# A nanobody against a Shewanella plasmid stabilisation system protein

The nanobody covered a surface made of the end of a helix, the loop after it, nearby strands and the N-terminus. The target was a plasmid stabilisation system protein from Shewanella, or possibly one domain of it.

Target sequence: MNNALEILYTEAFKADVKIAINWKSKVIGLAEARDLIKGLLRDIDNQIRLFPESGSQIDFVPIGVHYSALLKGDYRAVYKIEQDSSGKMTIYLLMFCHQRMDYQTLMRQRHMMKIMNK

Starting nanobody: QVQLVESGGGLVQAGGSLRLSCAASERIGGRDVVGWFRQAPGKEREFVAAIRLYSGNRDYADSVKGRFTISRDNNKNTISLQMNSLKPEDTAVYYCAATRTAPPGGAANYHDHWGQGTQVTVSS

Predicted starting complex, target first:
């Protein structure tokens, strides 16, 4: 079976996951926090593979880039979809944060930092 | 371009059952994925269930496992969601979704298609 969809976990996303585990571990312990968030990551990966466009659209990000967000449990994953000239679809997981965080402002700030630092 | 039409929503008491149907305007099959999402007022749309039509593999959200069953009806263009042991927190608009792939030999072109939704209300 050909699979033309690839999911890439960016270094920023991985760092966010470590921070989320650390914060959650203060409430439920480290092992339990790791298991919980690992399960959420599997659920996020599975939904994107089934329905890549099922996330909520983020309209605040300018010019040529469309971001999507998925809420799983108390956490949100932000991702973008890119398709190359061969038709391969690549999903970049960009941010992982608790649902109470202002993820739109955080994404805006990260986007501006990326432009400034290249 | 496939059109999806949901039906079977309504008002039901907690503990009751409903069966939702999703009719497709074009033949669905092969490598298509069909599923259900729901959205309660003031909440984000959440995944409920999906079926991969070539393999028959089914996926469910944890909140509905053991209570909901997704299936392909004998009509062949209809996907159903059997919802048992309904709870007030299942109250939402339920949307049918389908992901169509490119014809054989082409690169995968995933395009999600959505119905207009059907209301399910579960009273206590």
């Amino acid at each position: 079976m050909n699979n033309a969809l690839e999911i890439l976990y960016t270094e920023a996303f991985k760092a966010d996951v470590k921070i989320a585990i650390n914060w959650k571990s203060k409430v439920i312990g480290l092992a339990e926090a790791r298991d919980l968030i690992k399960g959420l990551l599997r659920d996020i990966d599975n939904q994107i593979r089934l329905f890549p466009e099922s996330g909520s659209q983020i309209d605040f990000v300018p010019i040529g880039v469309h971001y999507s967000a998925l809420l799983k449990g108390d956490y949100r994953a932000v991702y973008k979809i890119e398709q190359d000239s061969s038709g391969k679809m690549t999903i970049y997981l960009l941010m992982f944060c608790h649902q109470r965080m202002d993820y739109q402002t955080l994404m805006r700030q990260r986007h501006m930092m990326k432009i400034m630092n290249k | 371009q496939v059109q999806l039409v949901e039906s079977g929503g309504g008002l039901v008491q907690a503990g009751g059952s409903l069966r939702l149907s999703c009719a497709a305007s074009e033949r669905i099959g092969g490598r298509d994925v069909v599923g259900w999402f729901r959205q309660a007022p003031g909440k984000e749309r959440e995944f409920v269930a999906a079926i991969r039509l070539y393999s028959g593999n089914r996926d469910y959200a944890d909140s509905v496992k053991g209570r909901f069953t997704i299936s392909r009806d004998n009509n062949k263009n209809t996907i159903s969601l059997q919802m048992n042991s309904l709870k007030p927190e299942d109250t939402a608009v339920y949307y049918c979704a389908a992901t169509r792939t490119a014809p054989p030999g082409g690169a995968a072109n995933y395009h999600d298609h959505w119905g207009q939704g059907t209301q399910v209300t579960v009273s206590s």

Numbering runs sequentially along each chain, not by an antibody scheme. At the start, the target's hydrophobic Leu50 and Phe51 lay against the binder's framework and CDR loops, while target Glu53 and Ser54 offered hydrogen bonds. All structures and outcomes here came from computer prediction, not from experiment. Each variant was built on, and compared with, the best design so far, called the current lead.

## 1. Thr99 to Arg and Asn109 to Gln

Changing Thr99 to Arg and Asn109 to Gln, both in CDR3, gave a large predicted gain. Thr99 had hydrogen-bonded to the target's Leu50 backbone; Arg instead packed against Phe51 and Pro52. Gln109 settled against target Gln83, which Asn had only grazed. Binder His111 gained a hydrogen bond to target Glu53, though Ala50 and Asp112 each lost some contact. Longer reach may have helped, but neither edit was tested alone. This variant became the current lead.

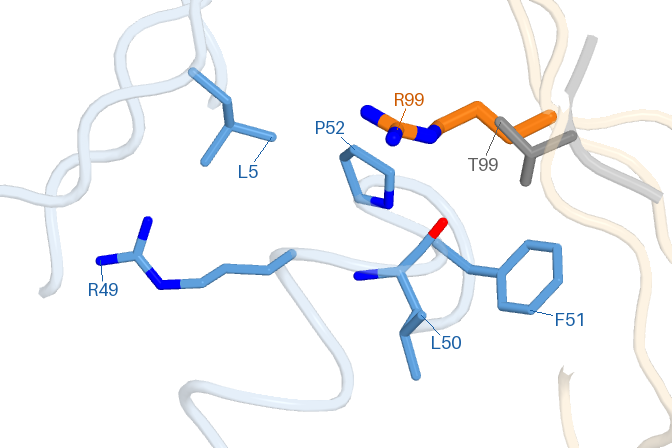
Thr99 to Arg beside target Leu50, Phe51 and Pro52, with the old side chain gray, the new one orange and the target's residues blue. Dashes in these pictures mark polar contacts in a single prediction; the discussion ignores those that don't recur across predictions.

## 2. Asp112 to Phe

Asp112 to Phe, in CDR3, was disfavored by the calculation. Asp had hydrogen-bonded with target Glu53 through both its side chain and its backbone. Phe removed the clash of negative charges and added packing on target Pro52, but those bonds vanished, as did the one from binder His111. The polar links apparently outweighed the repulsion.

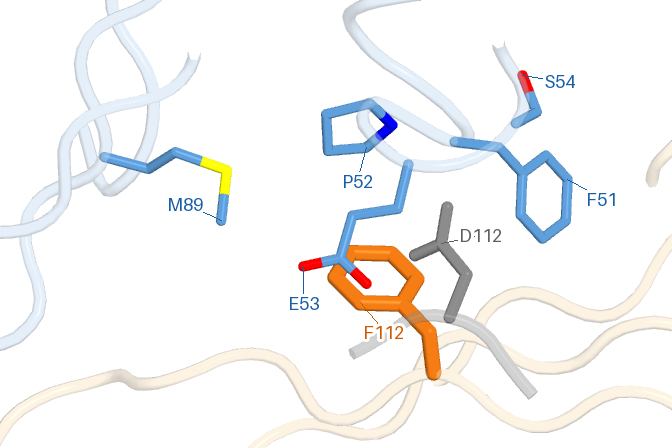
Asp112 to Phe beside target Phe51, Pro52 and Glu53.

## 3. Asp112 to Tyr

Asp112 to Tyr produced a large predicted loss. Tyr touched target Phe51, Pro52 and Met89 but gave up Asp's hydrogen bonds with Glu53. The pose shifted, and binder Phe47, Ala50 and Asp59 came away from target Leu50, suggesting that the ring fitted only at the expense of the core.

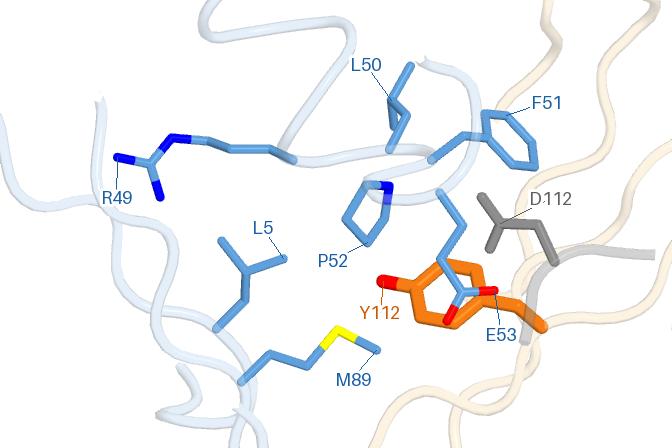
Asp112 to Tyr among target Phe51, Pro52, Glu53 and Met89.

## 4. Ala98 to Tyr

Ala98 to Tyr, in CDR3, left predicted binding essentially unchanged. Both residues only brushed target Phe51, so the added bulk found no use. The current lead was kept.

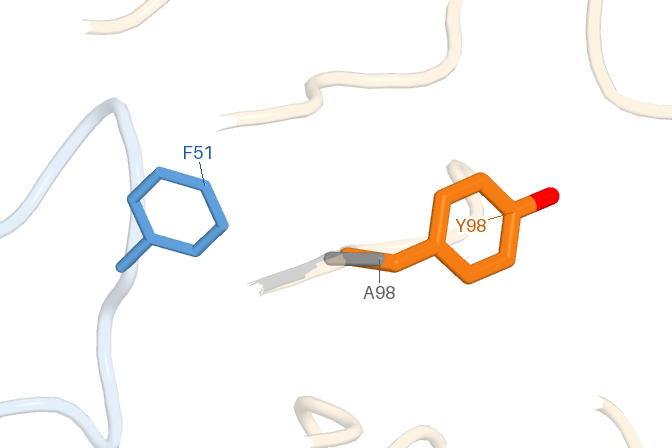
Ala98 to Tyr near target Phe51.

## 5. Ala50 to Phe and His111 to Asn

Ala50 to Phe in CDR2, with His111 to Asn in CDR3, was predicted to diminish binding sharply. Phe still contacted target Leu50, but binder Phe47, Arg52 and Asp59 no longer did, as though the ring had crowded them out. Asn also lacked His111's hydrogen bond to target Glu53. Either edit could have been responsible.

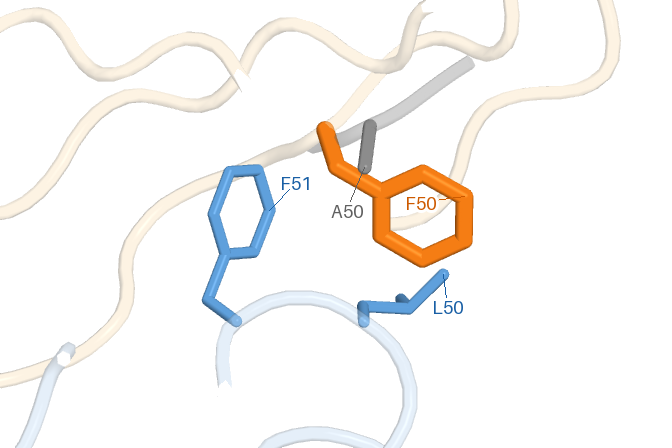
Ala50 to Phe beside target Leu50 and Phe51.

## 6. Thr101 to Asp and His111 to Phe

The CDR3 edits Thr101 to Asp and His111 to Phe brought a large predicted loss. Thr101 had made only glancing contact with target Asn3, while His111 had bonded to Glu53, which a Phe side chain cannot do. The variant could not be placed reliably on the target, leaving the cause uncertain.

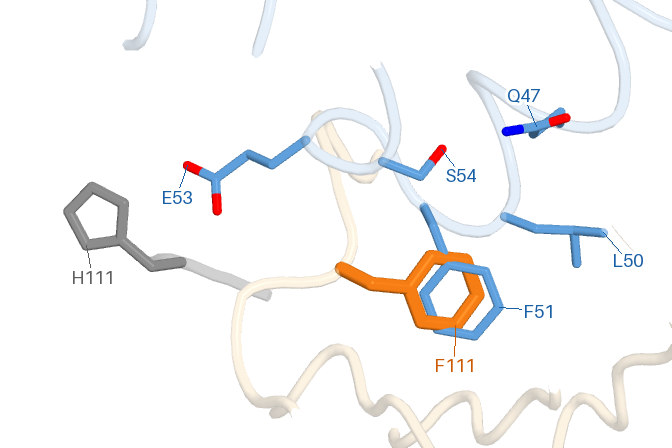
His111 to Phe with target Phe51, Glu53 and Ser54, the variant overlaid on the earlier design's pose.

## 7. Val33 to Leu and Pro103 to Gly

Val33 to Leu in CDR1, with Pro103 to Gly in CDR3, was strongly disfavored by the calculation. Leu kept Val's contacts with target Leu50 and Phe51, but binder Ala50 lost its contact with Leu50. Gly lacked Pro's faint touch on target Asn3. Crowding in the core or a floppier CDR3 could account for the result.

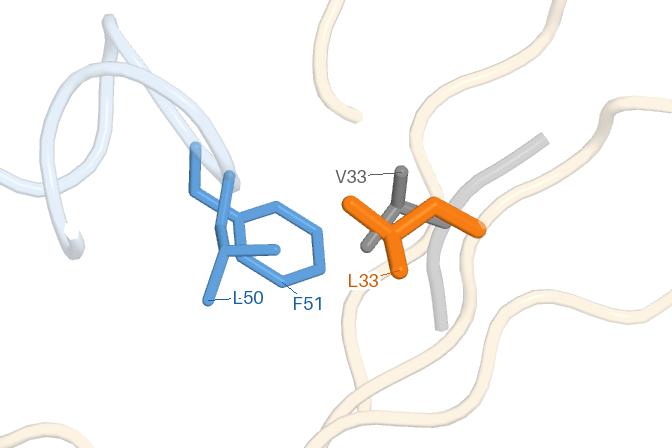
Val33 to Leu against target Leu50 and Phe51.

## 8. Arg99 to Leu and Asp112 to Glu

With Arg99 changed to Leu and Asp112 to Glu, predicted binding fell steeply. The original pair had gripped the target loop from Phe51 to Glu53, and the variant had no dependable pose. Leu is shorter than Arg and nonpolar, while Glu keeps Asp's charge but reaches farther, so either may have spoiled the fit.

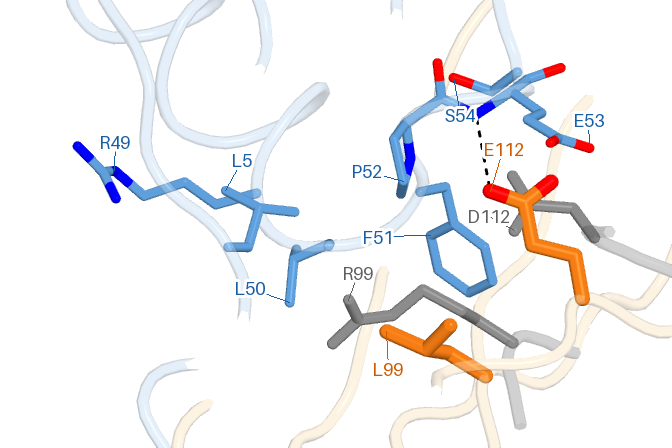
Asp112 to Glu and Arg99 to Leu along target Leu50 to Ser54.

## 9. Tyr110 to Ile

Tyr110 to Ile, in CDR3, was predicted to boost binding. Ile retained the backbone hydrogen bond to target Gln83 and added packing against Asn3 and Met89, while binder Arg99 gained contact with target Leu50. A compact, branched hydrophobe seemed to sit here better than a long aromatic. This variant became the current lead, carrying Arg99, Gln109 and Ile110 forward.

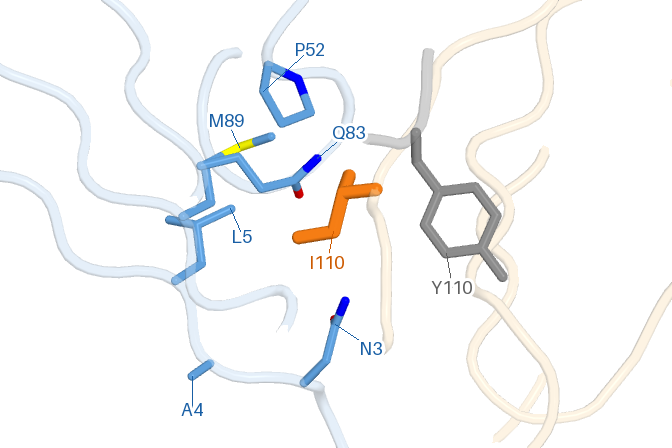
Tyr110 to Ile among target Asn3, Gln83 and Met89.

## 10. Ala108 to Pro and His111 to Lys

Ala108 to Pro and His111 to Lys, both in CDR3, gave a predicted loss. Pro rested on target Gly87, which Ala had only skimmed, but binder Arg99 stopped packing on target Leu50. His111 had only slight contact with target Glu53 in the current lead, and Lys formed no salt bridge there despite its opposite charge.

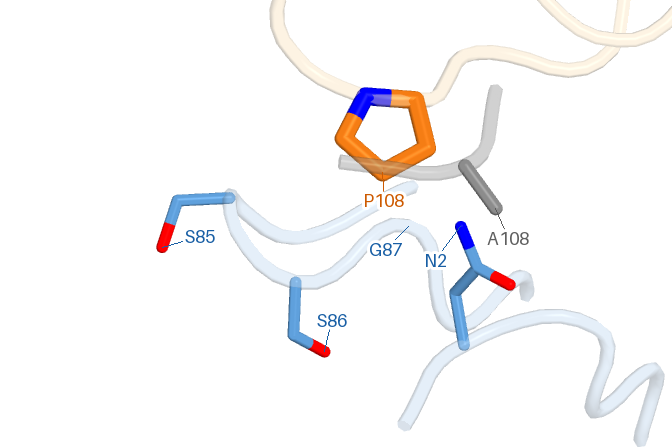
Ala108 to Pro near target Ser86 and Gly87.

## 11. Gly29 to Ser and His111 to Lys

Gly29 to Ser in CDR1, paired with His111 to Lys, was disfavored by the calculation. Binder position 29 made no lasting contact before or after, and Lys again only grazed target Glu53. Binder Arg99 lost its hold on target Leu50, and Ile110 its backbone bond to Gln83, hinting at an indirect disturbance of CDR3.

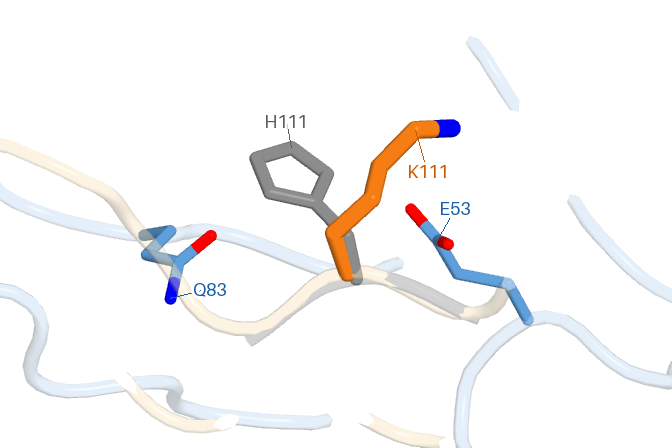
His111 to Lys near target Glu53 and Gln83.

## 12. Val33 to Tyr and Asp112 to Lys

Combining Val33 to Tyr with Asp112 to Lys led to a large predicted loss. No trustworthy pose emerged. Tyr may have overfilled Val's place against target Leu50 and Phe51. Lys complemented target Glu53 in charge, but its side chain could not accept hydrogen bonds from the Glu53 and Ser54 backbone, as Asp could.

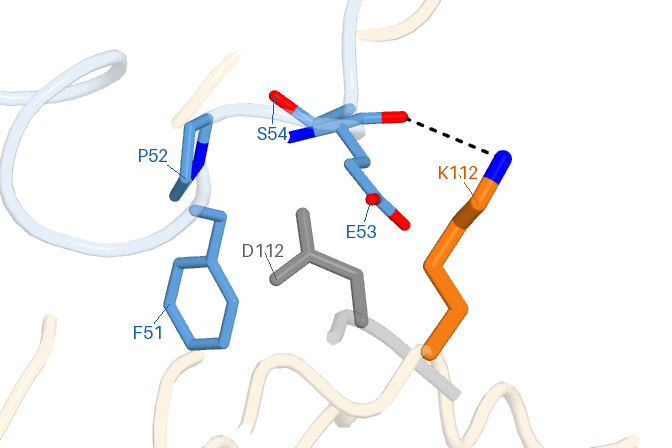
Asp112 to Lys beside target Glu53 and Ser54.

## 13. Arg99 to Tyr

On its own, Arg99 to Tyr was predicted to diminish binding greatly. In the current lead, Arg hydrogen-bonded to the backbone of target Arg49 and Leu50 and lay against Leu50, Phe51 and Pro52. With Tyr, the complex could not be modelled with confidence. Arg's flexible stem and hydrogen-donating tip probably suit the exposed carbonyls at this helix end in a way a rigid ring does not.

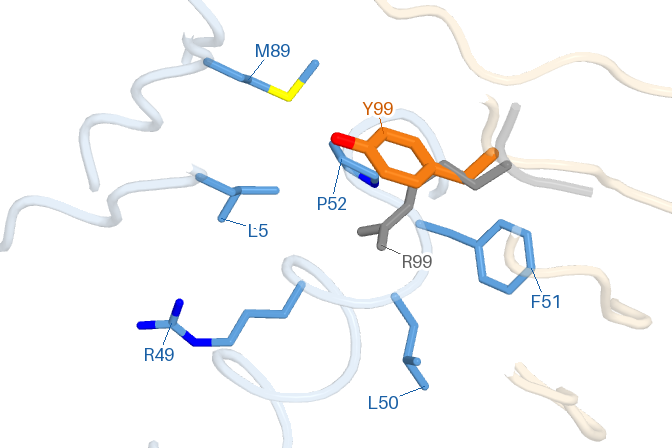
Arg99 to Tyr beside target Arg49, Leu50, Phe51 and Pro52.

## 14. Val33 to Ile and Gly35 to Ser

The CDR1 edits Val33 to Ile and Gly35 to Ser were heavily disfavored by the calculation. Val had packed against target Leu50 and Phe51, with Gly just touching Phe51. Both edits added a little volume, perhaps more than the site allowed, though no reliable pose was available to show it.

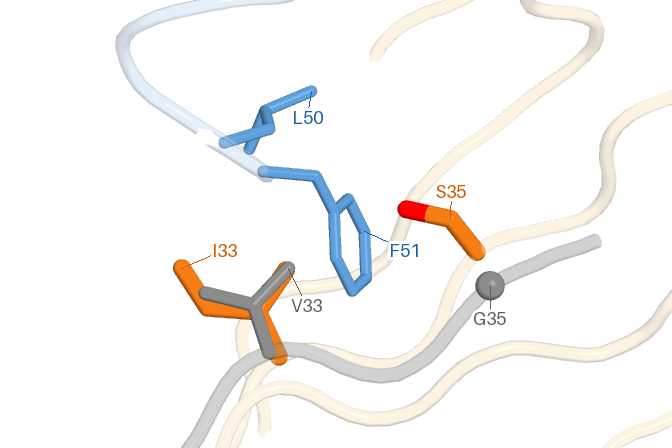
Val33 to Ile and Gly35 to Ser beside target Leu50 and Phe51.

## 15. Ala97 to Pro and Ala98 to Gly

Ala97 to Pro with Ala98 to Gly, at the base of CDR3, gave a predicted loss. Both positions met target Phe51 much as before. Farther along, binder Arg99 stopped packing on target Leu50, and the backbone bond to target Gln83 passed from Ile110 to Ala108. Altered backbone preferences may have repositioned the loop.

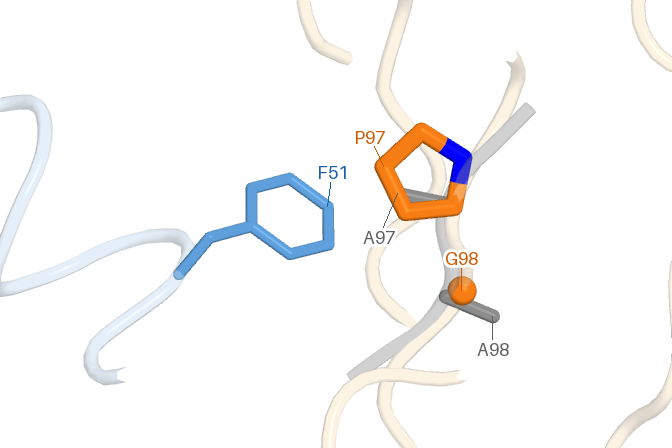
Ala97 to Pro and Ala98 to Gly near target Phe51.

## 16. Ala108 to Tyr and His111 to Lys

Ala108 to Tyr together with His111 to Lys was predicted to diminish binding. Tyr lost Ala's light contact with target Ser86 and Gly87, and Lys remained marginal to Glu53. These small changes explained little. Lys111 had accompanied a loss each time it appeared, but was never tested alone.

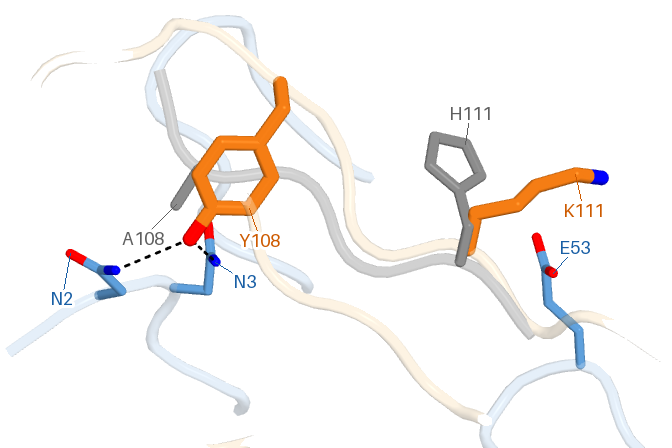
Ala108 to Tyr and His111 to Lys with target Asn2, Asn3 and Glu53, the old binder overlaid on the new pose.

## 17. Ala107 to Asn

Ala107 to Asn, in CDR3, was neutral in the calculation. Neither residue engaged the target persistently. Binder Arg99's packing on target Leu50 disappeared here too, so that contact alone was unlikely to explain the earlier losses. The edit was not kept.

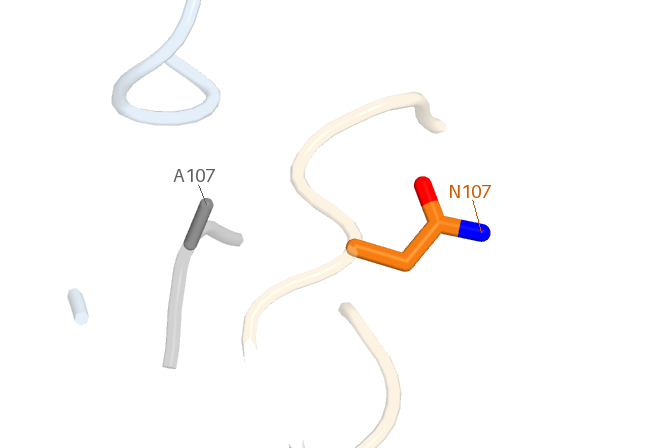
Ala107 to Asn, with the old binder overlaid on the new pose and no target residue near enough to draw.

## 18. Pro103 to Arg

Pro103 to Arg made no appreciable difference to predicted binding. The position stayed clear of the target, which probably explains its tolerance, and binder Arg99's lost contacts with target Leu50 carried no evident cost. The current lead stood.

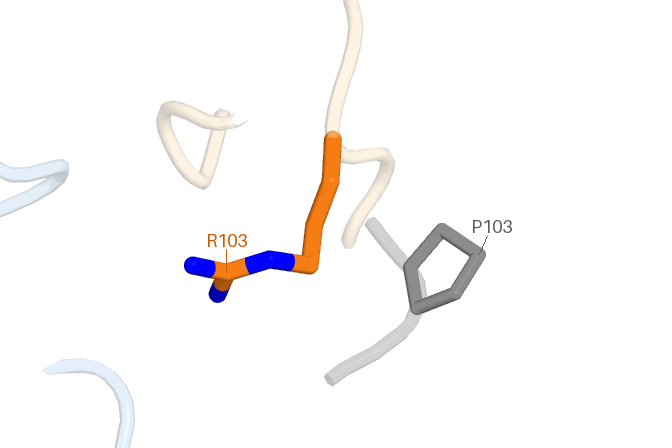
Pro103 to Arg, with the old binder overlaid on the new pose and no target residue within drawing range.

## The final design and the target's preferences

The best design was variant 9, carrying Thr99 to Arg, Asn109 to Gln and Tyr110 to Ile. It showed a large predicted gain over the start, with a moderately confident modelled interface.

Final nanobody: QVQLVESGGGLVQAGGSLRLSCAASERIGGRDVVGWFRQAPGKEREFVAAIRLYSGNRDYADSVKGRFTISRDNNKNTISLQMNSLKPEDTAVYYCAARRTAPPGGAAQIHDHWGQGTQVTVSS

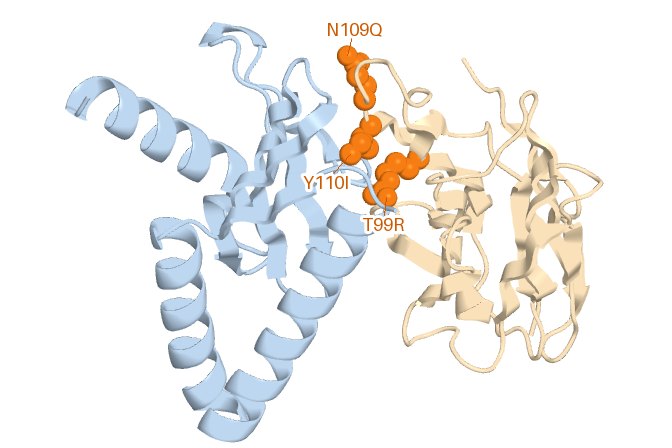
The final complex, with the target pale blue, the binder pale orange and the side chains that differ from the start as orange spheres.

The predictions favored a close fit around target Leu50 and Phe51, supplied by the binder's small Val33, Ala50 and Ala97 and aromatic Phe37 and Phe47. At the adjoining helix end and loop, they favored a long, flexible hydrogen-bond donor at binder position 99 (Arg) and a short acceptor at 112 (Asp), despite nearby target Glu53. Toward target Asn3, Gln83 and Met89, they favored a compact hydrophobe at 110 (Ile), with Gln109 a plausible but unproven contributor. Framework contacts, including binder Glu44's salt bridge to target Arg76, were present in the final design but untested.

The calculations argued against aromatics at binder positions 99 and 112. Less directly, since these edits came in pairs, they discouraged enlarging 33, 35 or 50, replacing His111, or putting Pro and Gly at the base of CDR3. The single edits at 98, 103 and 107 were tolerated but offered no predicted benefit.